Student: The target is shikimate kinase from Bacillota.

Its sequence is MSNIVLIGIMGCGKSTVGKALAKALQYQFIDADDYLVDKYQMSIPDMFAISEDYFRDRESACLDDFVSKDHSVIAMGGGVIKRAENHPKLKKIGKVIYLDRPIEDIVNDVDTSGRPLLKDGAEKLYALDKERRALYEAAADVQLINDGSVEDMVAKIKDHWED

The starting minibinder, 67 residues long, is SKKELNERLFDEHYPHAMKLFKIILAANKAKAAGKKPAISDKEHHRLEDLFDYHFDEMEEYSAFAKQ

Structure prediction before any mutation:
Amino acid sequence: MSNIVLIGIMGCGKSTVGKALAKALQYQFIDADDYLVDKYQMSIPDMFAISEDYFRDRESACLDDFVSKDHSVIAMGGGVIKRAENHPKLKKIGKVIYLDRPIEDIVNDVDTSGRPLLKDGAEKLYALDKERRALYEAAADVQLINDGSVEDMVAKIKDHWED
Amino acid sequence: SKKELNERLFDEHYPHAMKLFKIILAANKAKAAGKKPAISDKEHHRLEDLFDYHFDEMEEYSAFAKQ
């Protein structure tokens, strides 16, 4: 039916844009990580403390739950695309939008919060982007550059959606 | 204030993100130098995903989110 799925690298604005978009569409907003915490009564760090596979197995299972949602904006964790089995599940949930935010803007956001990353933090993000970009592109129905305000991104998404 | 609350929520994740980043960076530097990193590849990937989680939580309360 009518769901919007947001994917992208950490710091790309999935939750921030997702909340604003859901408000603009009068849709429900779902953060997949919060959903995981509620479903399993366990924090994300505690799941990872067991193992990455422990977390990923539960993440994949939650995608099956999301298929039955309707009129929802769903923000996924940055690593959801790492398992190939998740790609068709994401597309079954709804329209998958890749939020492609310039890494420079992500770094600048953290720096302007008064808690700057170490000088090498940008290198980590550029390397991760290079590693994952093809996976996000493969999973997505639409790729949109998020280089403006939250309201700018919401407007771009609405232009693709409200037909 | 809302600004003070956002700073507190940001600070709940920033120390974890920085601790993880330092471990990951050390592993990447060892690999680049042709040395055996202090953590296994499996542990490296797990810590990267945990860093991603904390970083995404920080972004929610950053300057972008305040717009």

What is the site like?

Tutor: It is mostly helices and loops, mixing exposed hydrophobic side chains with charged ones, and the binder lays two helices across it. All structures and outcomes here are computed, and none has been measured.

Student: What does L25R/F64D do? L25 in helix 1 touches target D120, and F64 in helix 2 rests on target T16, V17, R101 and V150.

Tutor: It is predicted to weaken binding, so the start remains the current lead. The variant cannot be placed reliably. Losing the ring's packing may matter, but neither mutation is isolated.

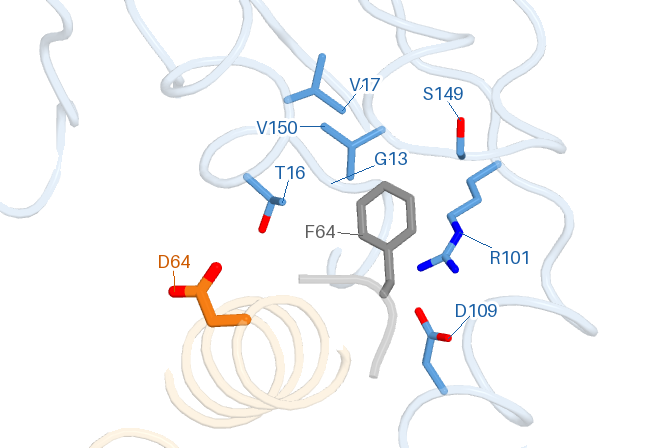
F64D, overlaid on the starting pose near target T16, V17, R101 and V150, with the old side chain gray, the new one orange and target residues blue. Each close-up shows one of several predicted models, with close polar atoms joined by dashes; the text counts only contacts that most of the models share.

Student: And E57R? This helix 2 glutamate has no lasting target contact.

Tutor: Predicted affinity increases, making this the current lead. R57 forms salt bridges with target D31 and D34, an acidic patch that probably suits a positive charge better than a negative one.

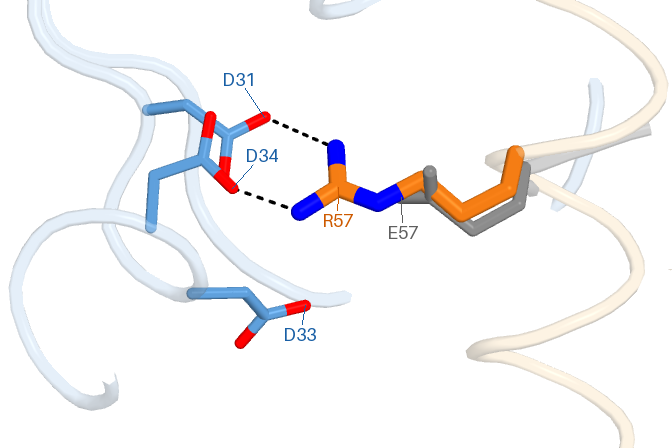
E57R beside target D31, D33 and D34.

Student: In N28E/E60M, N28 in helix 1 grazes target K124, while E60 in helix 2 pairs with target K19 but lies near target D31.

Tutor: The pair is predicted to be beneficial and is carried forward. E28 makes a salt bridge with target K124, and M60 rests on target S15. Either the new bridge or relief of acidic repulsion could be responsible.

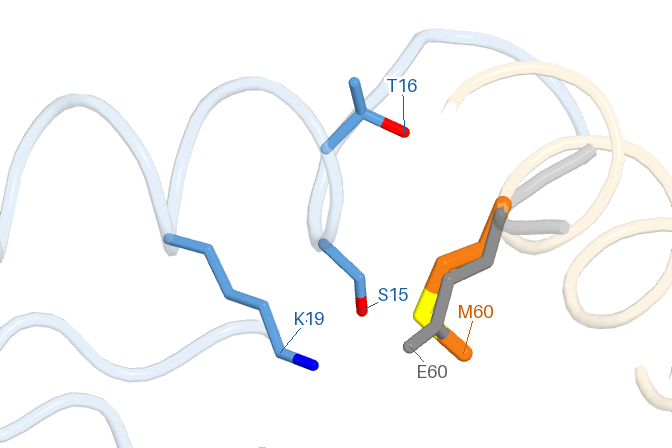
E60M near target S15, T16 and K19.

Student: What if M60K replaces that methionine against target S15?

Tutor: It is predicted to impair binding, so M60 stays. Lysine still reaches target S15, but sits near target K19, which probably repels it.

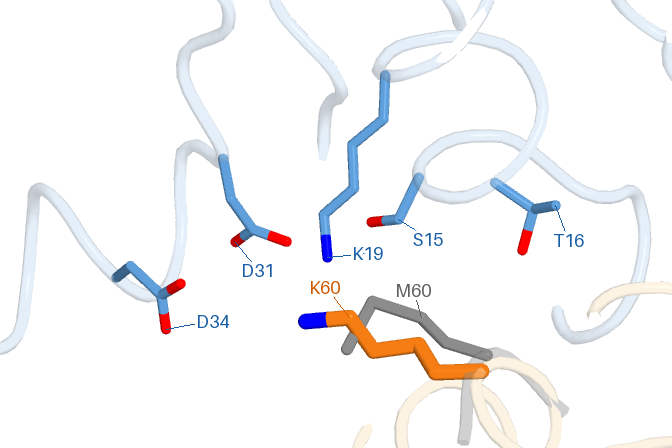
M60K among target S15, K19, D31 and D34.

Student: How about K42E, at a helix 2 position with no steady partner?

Tutor: It is predicted to be neutral and is not adopted. E42 finds no partner either, which likely makes the charge unimportant.

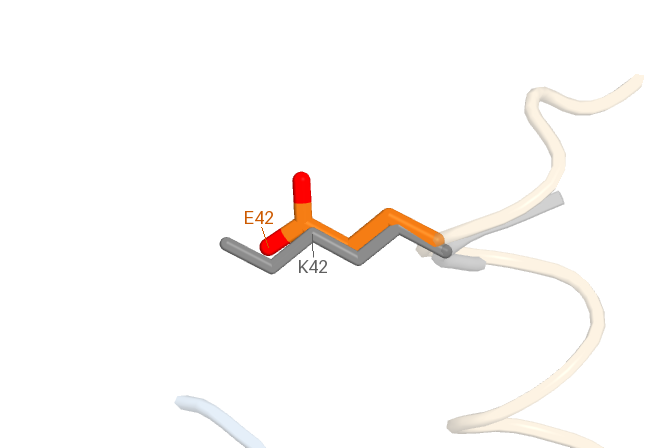
K42E, with no target residue close enough to draw.

Student: E48D/M58R alters helix 2, where E48 packs and pairs with target K124 and M58 touches target L117.

Tutor: Predicted affinity decreases sharply, and the current lead stands. D48 keeps the salt bridge without the packing, while R58 trades its hydrophobic contact for a hydrogen bond to the backbone of target R115. Lost packing at either position may contribute.

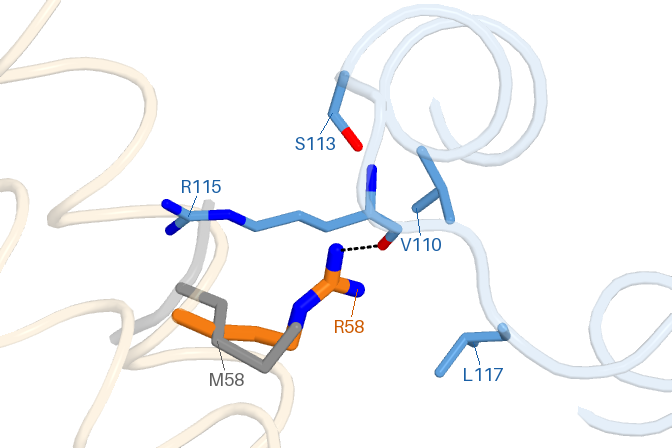
M58R near target V110, S113, R115 and L117.

Student: What about E48S/D56T? Besides E48's link to target K124, it affects D56, which touches target M10, hydrogen-bonds to the target G11 backbone and pairs with target K14.

Tutor: It is predicted to be strongly deleterious and is dropped. S48 hydrogen-bonds to target K124, and T56 only brushes the target loop. Removing two salt bridges to lysines is a plausible cause, though their shares are unknown.

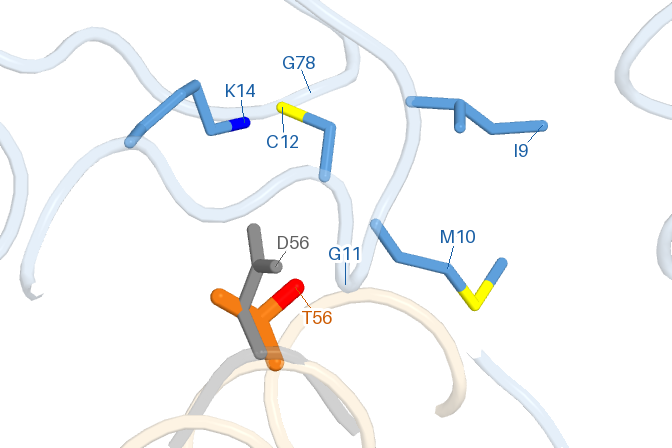
D56T beside target M10, G11 and K14.

Student: F10A/F21L removes two rings from helix 1. F10 lies on target R115, and F21 on target L118, D120, G121 and K124.

Tutor: This is predicted to strengthen binding and becomes the current lead. A10 hardly reaches target R115, and L21 keeps target L118 and K124. Binder E7 gains a salt bridge and a backbone hydrogen bond with target R115, and binder Y14 gains packing against target P116. Smaller side chains may let the helix settle against this loop.

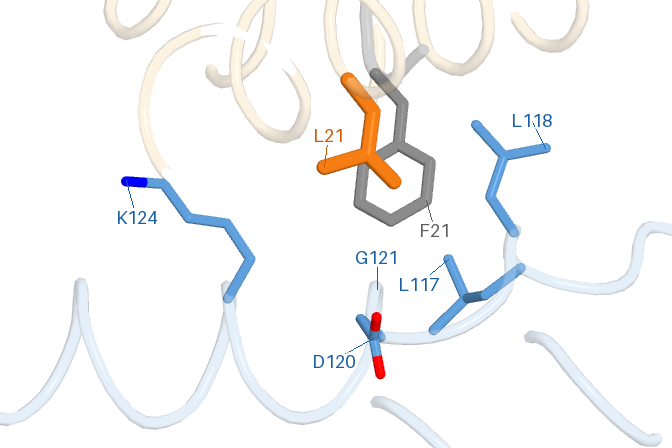
F21L near target L118, D120, G121 and K124.

Student: And I24L/E59A? I24 in helix 1 touches target K124; E59 in helix 2 touches target G11 and V110, close to the target's acidic D109.

Tutor: Predicted affinity is about unchanged, so the current lead stays. L24 keeps its contact, and A59 just grazes target G11. Lost packing and reduced repulsion may cancel.

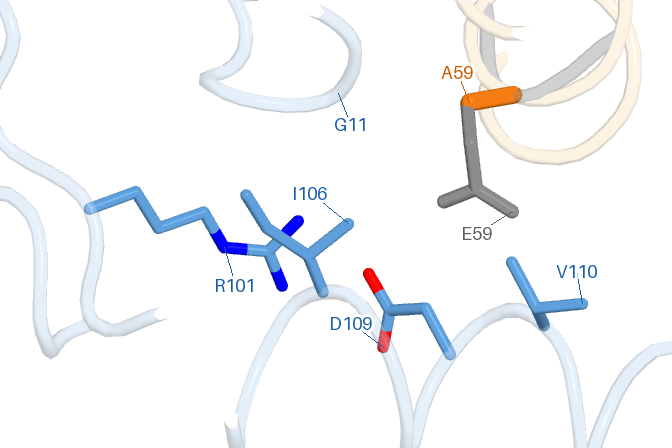
E59A near target G11, D109 and V110.

Student: In Y53M/M58R, Y53 in helix 2 starts against target D33, I44 and P45, and M58 now lies on target V110 and R115.

Tutor: The pair is predicted to be harmful and is set aside. M53 loses target D33; R58 hydrogen-bonds to target S113 but loses target V110. Binder E7 also releases target R115. Reduced packing, or an added positive charge beside that arginine, could explain it.

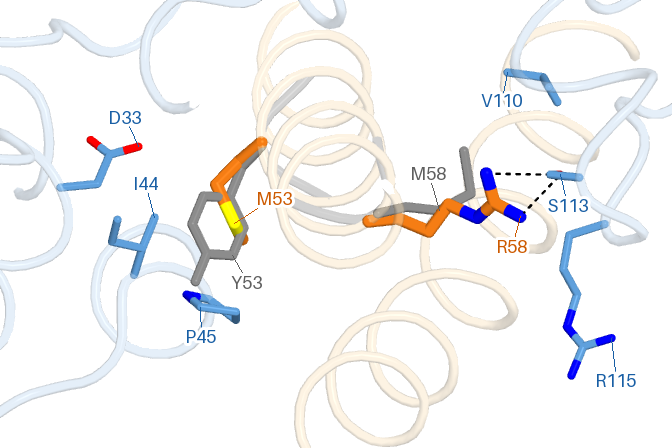
Y53M/M58R with target D33, I44, P45, V110, S113 and R115.

Student: What does I24L do alone, at its contact with target K124?

Tutor: It is predicted to be harmless, but is not kept. Leucine touches the same lysine, suggesting that either aliphatic shape serves.

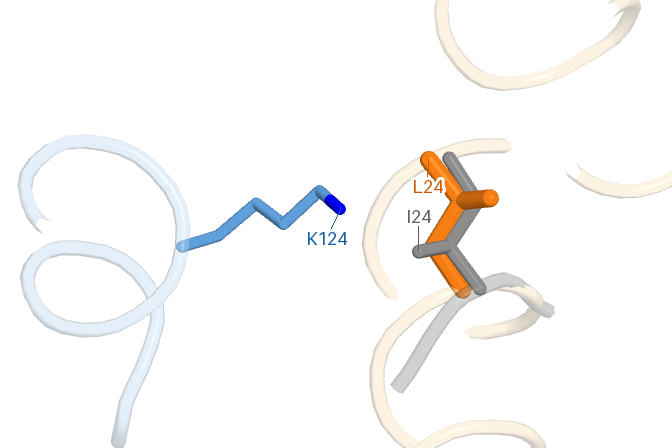
I24L beside target K124.

Student: E48D/R57N changes the partner of target K124 and the partner of target D31 and D34.

Tutor: It is predicted to weaken binding greatly, leaving the current lead in place. D48 retains its salt bridge and touches target L128, but N57 has no stable contact. Losing arginine's two bridges probably matters, although shortening E48 may too.

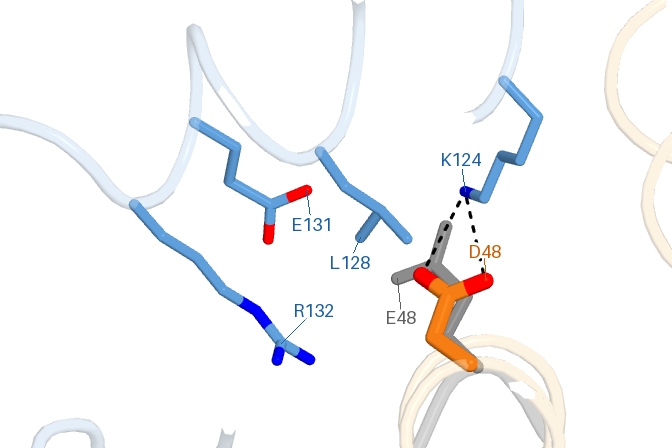
E48D near target K124, L128, E131 and R132.

Student: How does A10E/L21K fare? A10 skims target R115, and L21 sits on target L118 and K124.

Tutor: Predicted affinity decreases steeply, so neither mutation is kept. E10 pairs with target R115, but binder E7 and D11 both lose their bridges to it. K21 shifts to target L117, packing there and hydrogen-bonding to its backbone. The new contacts seem to displace a better arrangement.

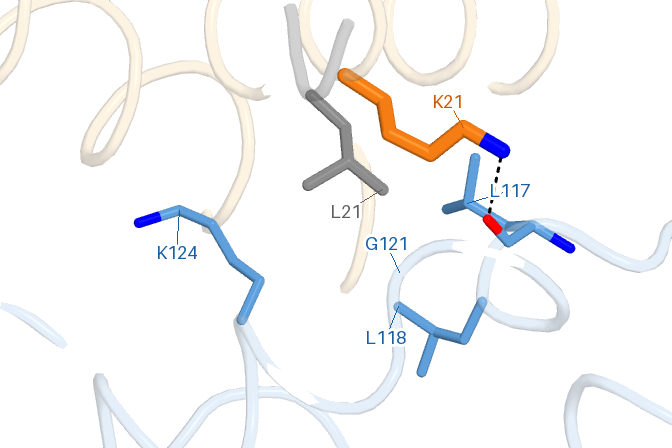
L21K near target L117, L118, G121 and K124.

Student: Consider M18L/F55I. M18 in helix 1 touches target L117 and L118; F55 in helix 2 nestles among target M10, I106, V110, L117 and L125.

Tutor: It is predicted to be deleterious, and the current lead holds. L18 only brushes target P116 and L117, while I55 keeps just target M10 and L117. Both remain hydrophobic, so reach and shape are probably what is missing.

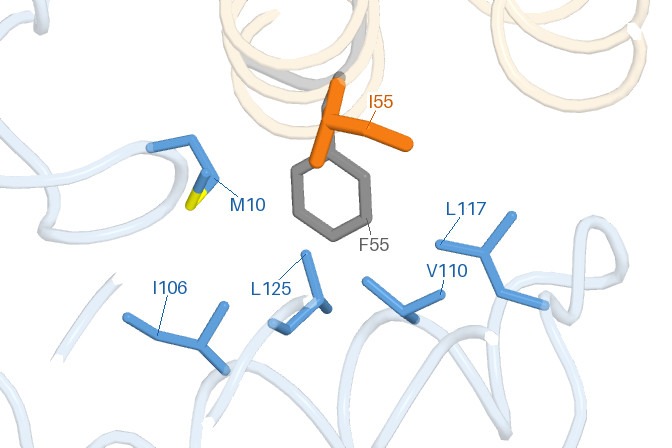
F55I among target M10, I106, V110, L117 and L125.

Student: And F51Q/Y53S? In helix 2, F51 covers target M10, L125 and L128, and Y53 covers target D33, I44 and P45.

Tutor: It is predicted to impair binding severely and is discarded. Q51 makes only glancing contact with target M10, as does S53 with target I44. Smaller polar side chains likely cannot cover these largely nonpolar surfaces.

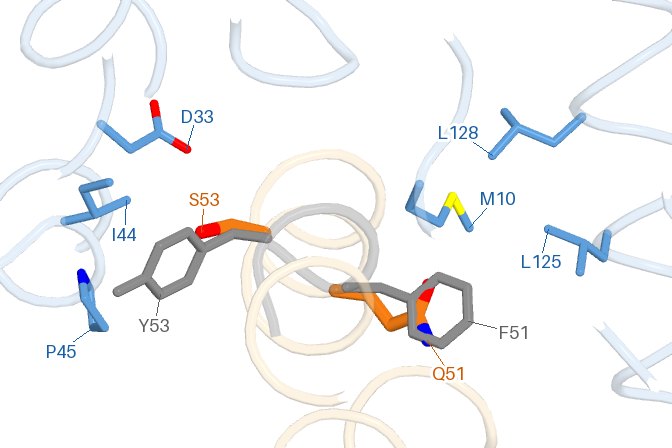
F51Q/Y53S with target M10, D33, I44, P45, L125 and L128.

Student: In K22R/E59M, K22 in helix 1 leans on target L118, and E59 on target G11 and V110.

Tutor: The predicted effect is neutral, so the current lead is retained. R22 preserves its contact, and M59 adds target I106 while removing a charge near target D109. The contacts do not explain why this brings no gain.

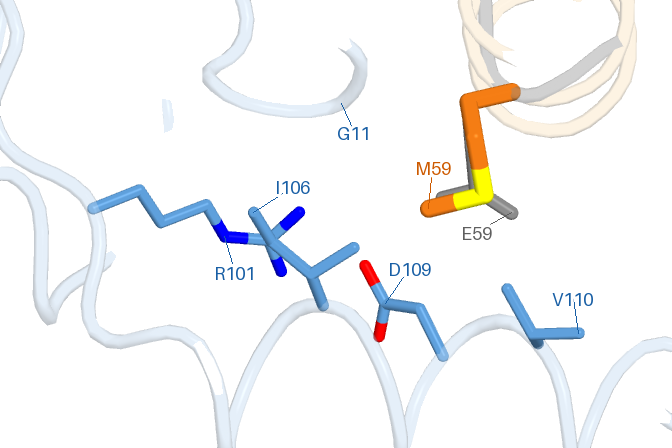
E59M near target G11, I106, D109 and V110.

Student: What about E7V/D49E? E7 holds target R115, while D49 in helix 2 touches target F48 and bridges to target R56, K82 and R132.

Tutor: Predicted affinity hardly moves, and the pair is not adopted. V7 nearly loses target R115, whereas E49 keeps all of aspartate's bridges. The basic cluster seems to accept either acid, and the E7 bridge may be dispensable.

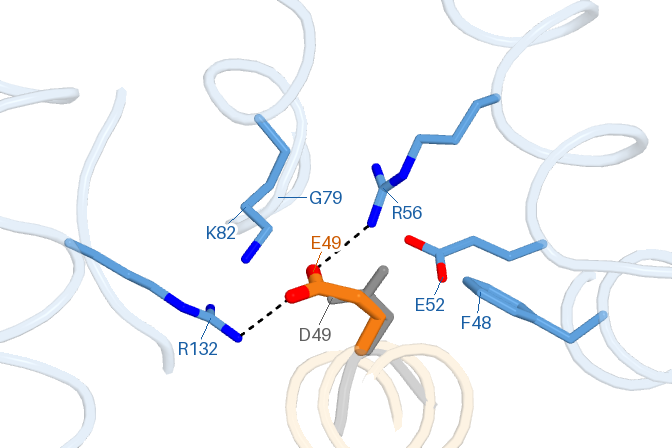
D49E near target F48, R56, K82 and R132.

Student: Which design ranks highest overall?

Tutor: The one carrying F10A/F21L/N28E/E57R/E60M. Together these are predicted to improve binding greatly over the start, and the interface is modelled with confidence.

Its sequence is SKKELNERLADEHYPHAMKLLKIILAAEKAKAAGKKPAISDKEHHRLEDLFDYHFDRMEMYSAFAKQ

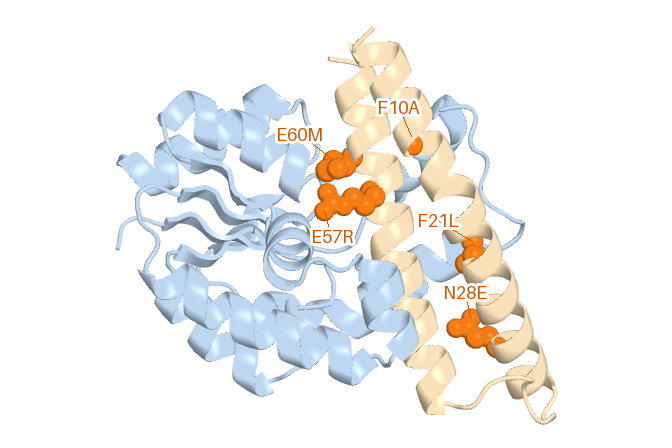
The final complex, with the target pale blue, the binder pale orange and side chains that differ from the start as orange spheres.

Student: So what does this target want from a binder?

Tutor: The predictions favor an aromatic face on helix 2, with F51 and F55 around target M10 and Y53 on target I44 and P45. Complementary charges surround it: R57 for target D31 and D34, D56 for target K14, E28 and E48 for target K124, and an acid at 49 for target R56, K82 and R132. Methionine suits positions 58 and 60. On helix 1, they favor small A10 together with aliphatic L21, plus M18 against target L117 and L118, and D11 paired with target R115.

The predictions disfavor lysine at 60 and the variants that shrink helix 2's interface aromatics, shorten E48, put arginine at 58 or charge positions 10 and 21. Positions 22, 24, 42 and 59 appear tolerant of the mutations tried. The preferences at 57 and 60 have support from single mutations; the others rest on paired changes or modelled contacts and are less certain.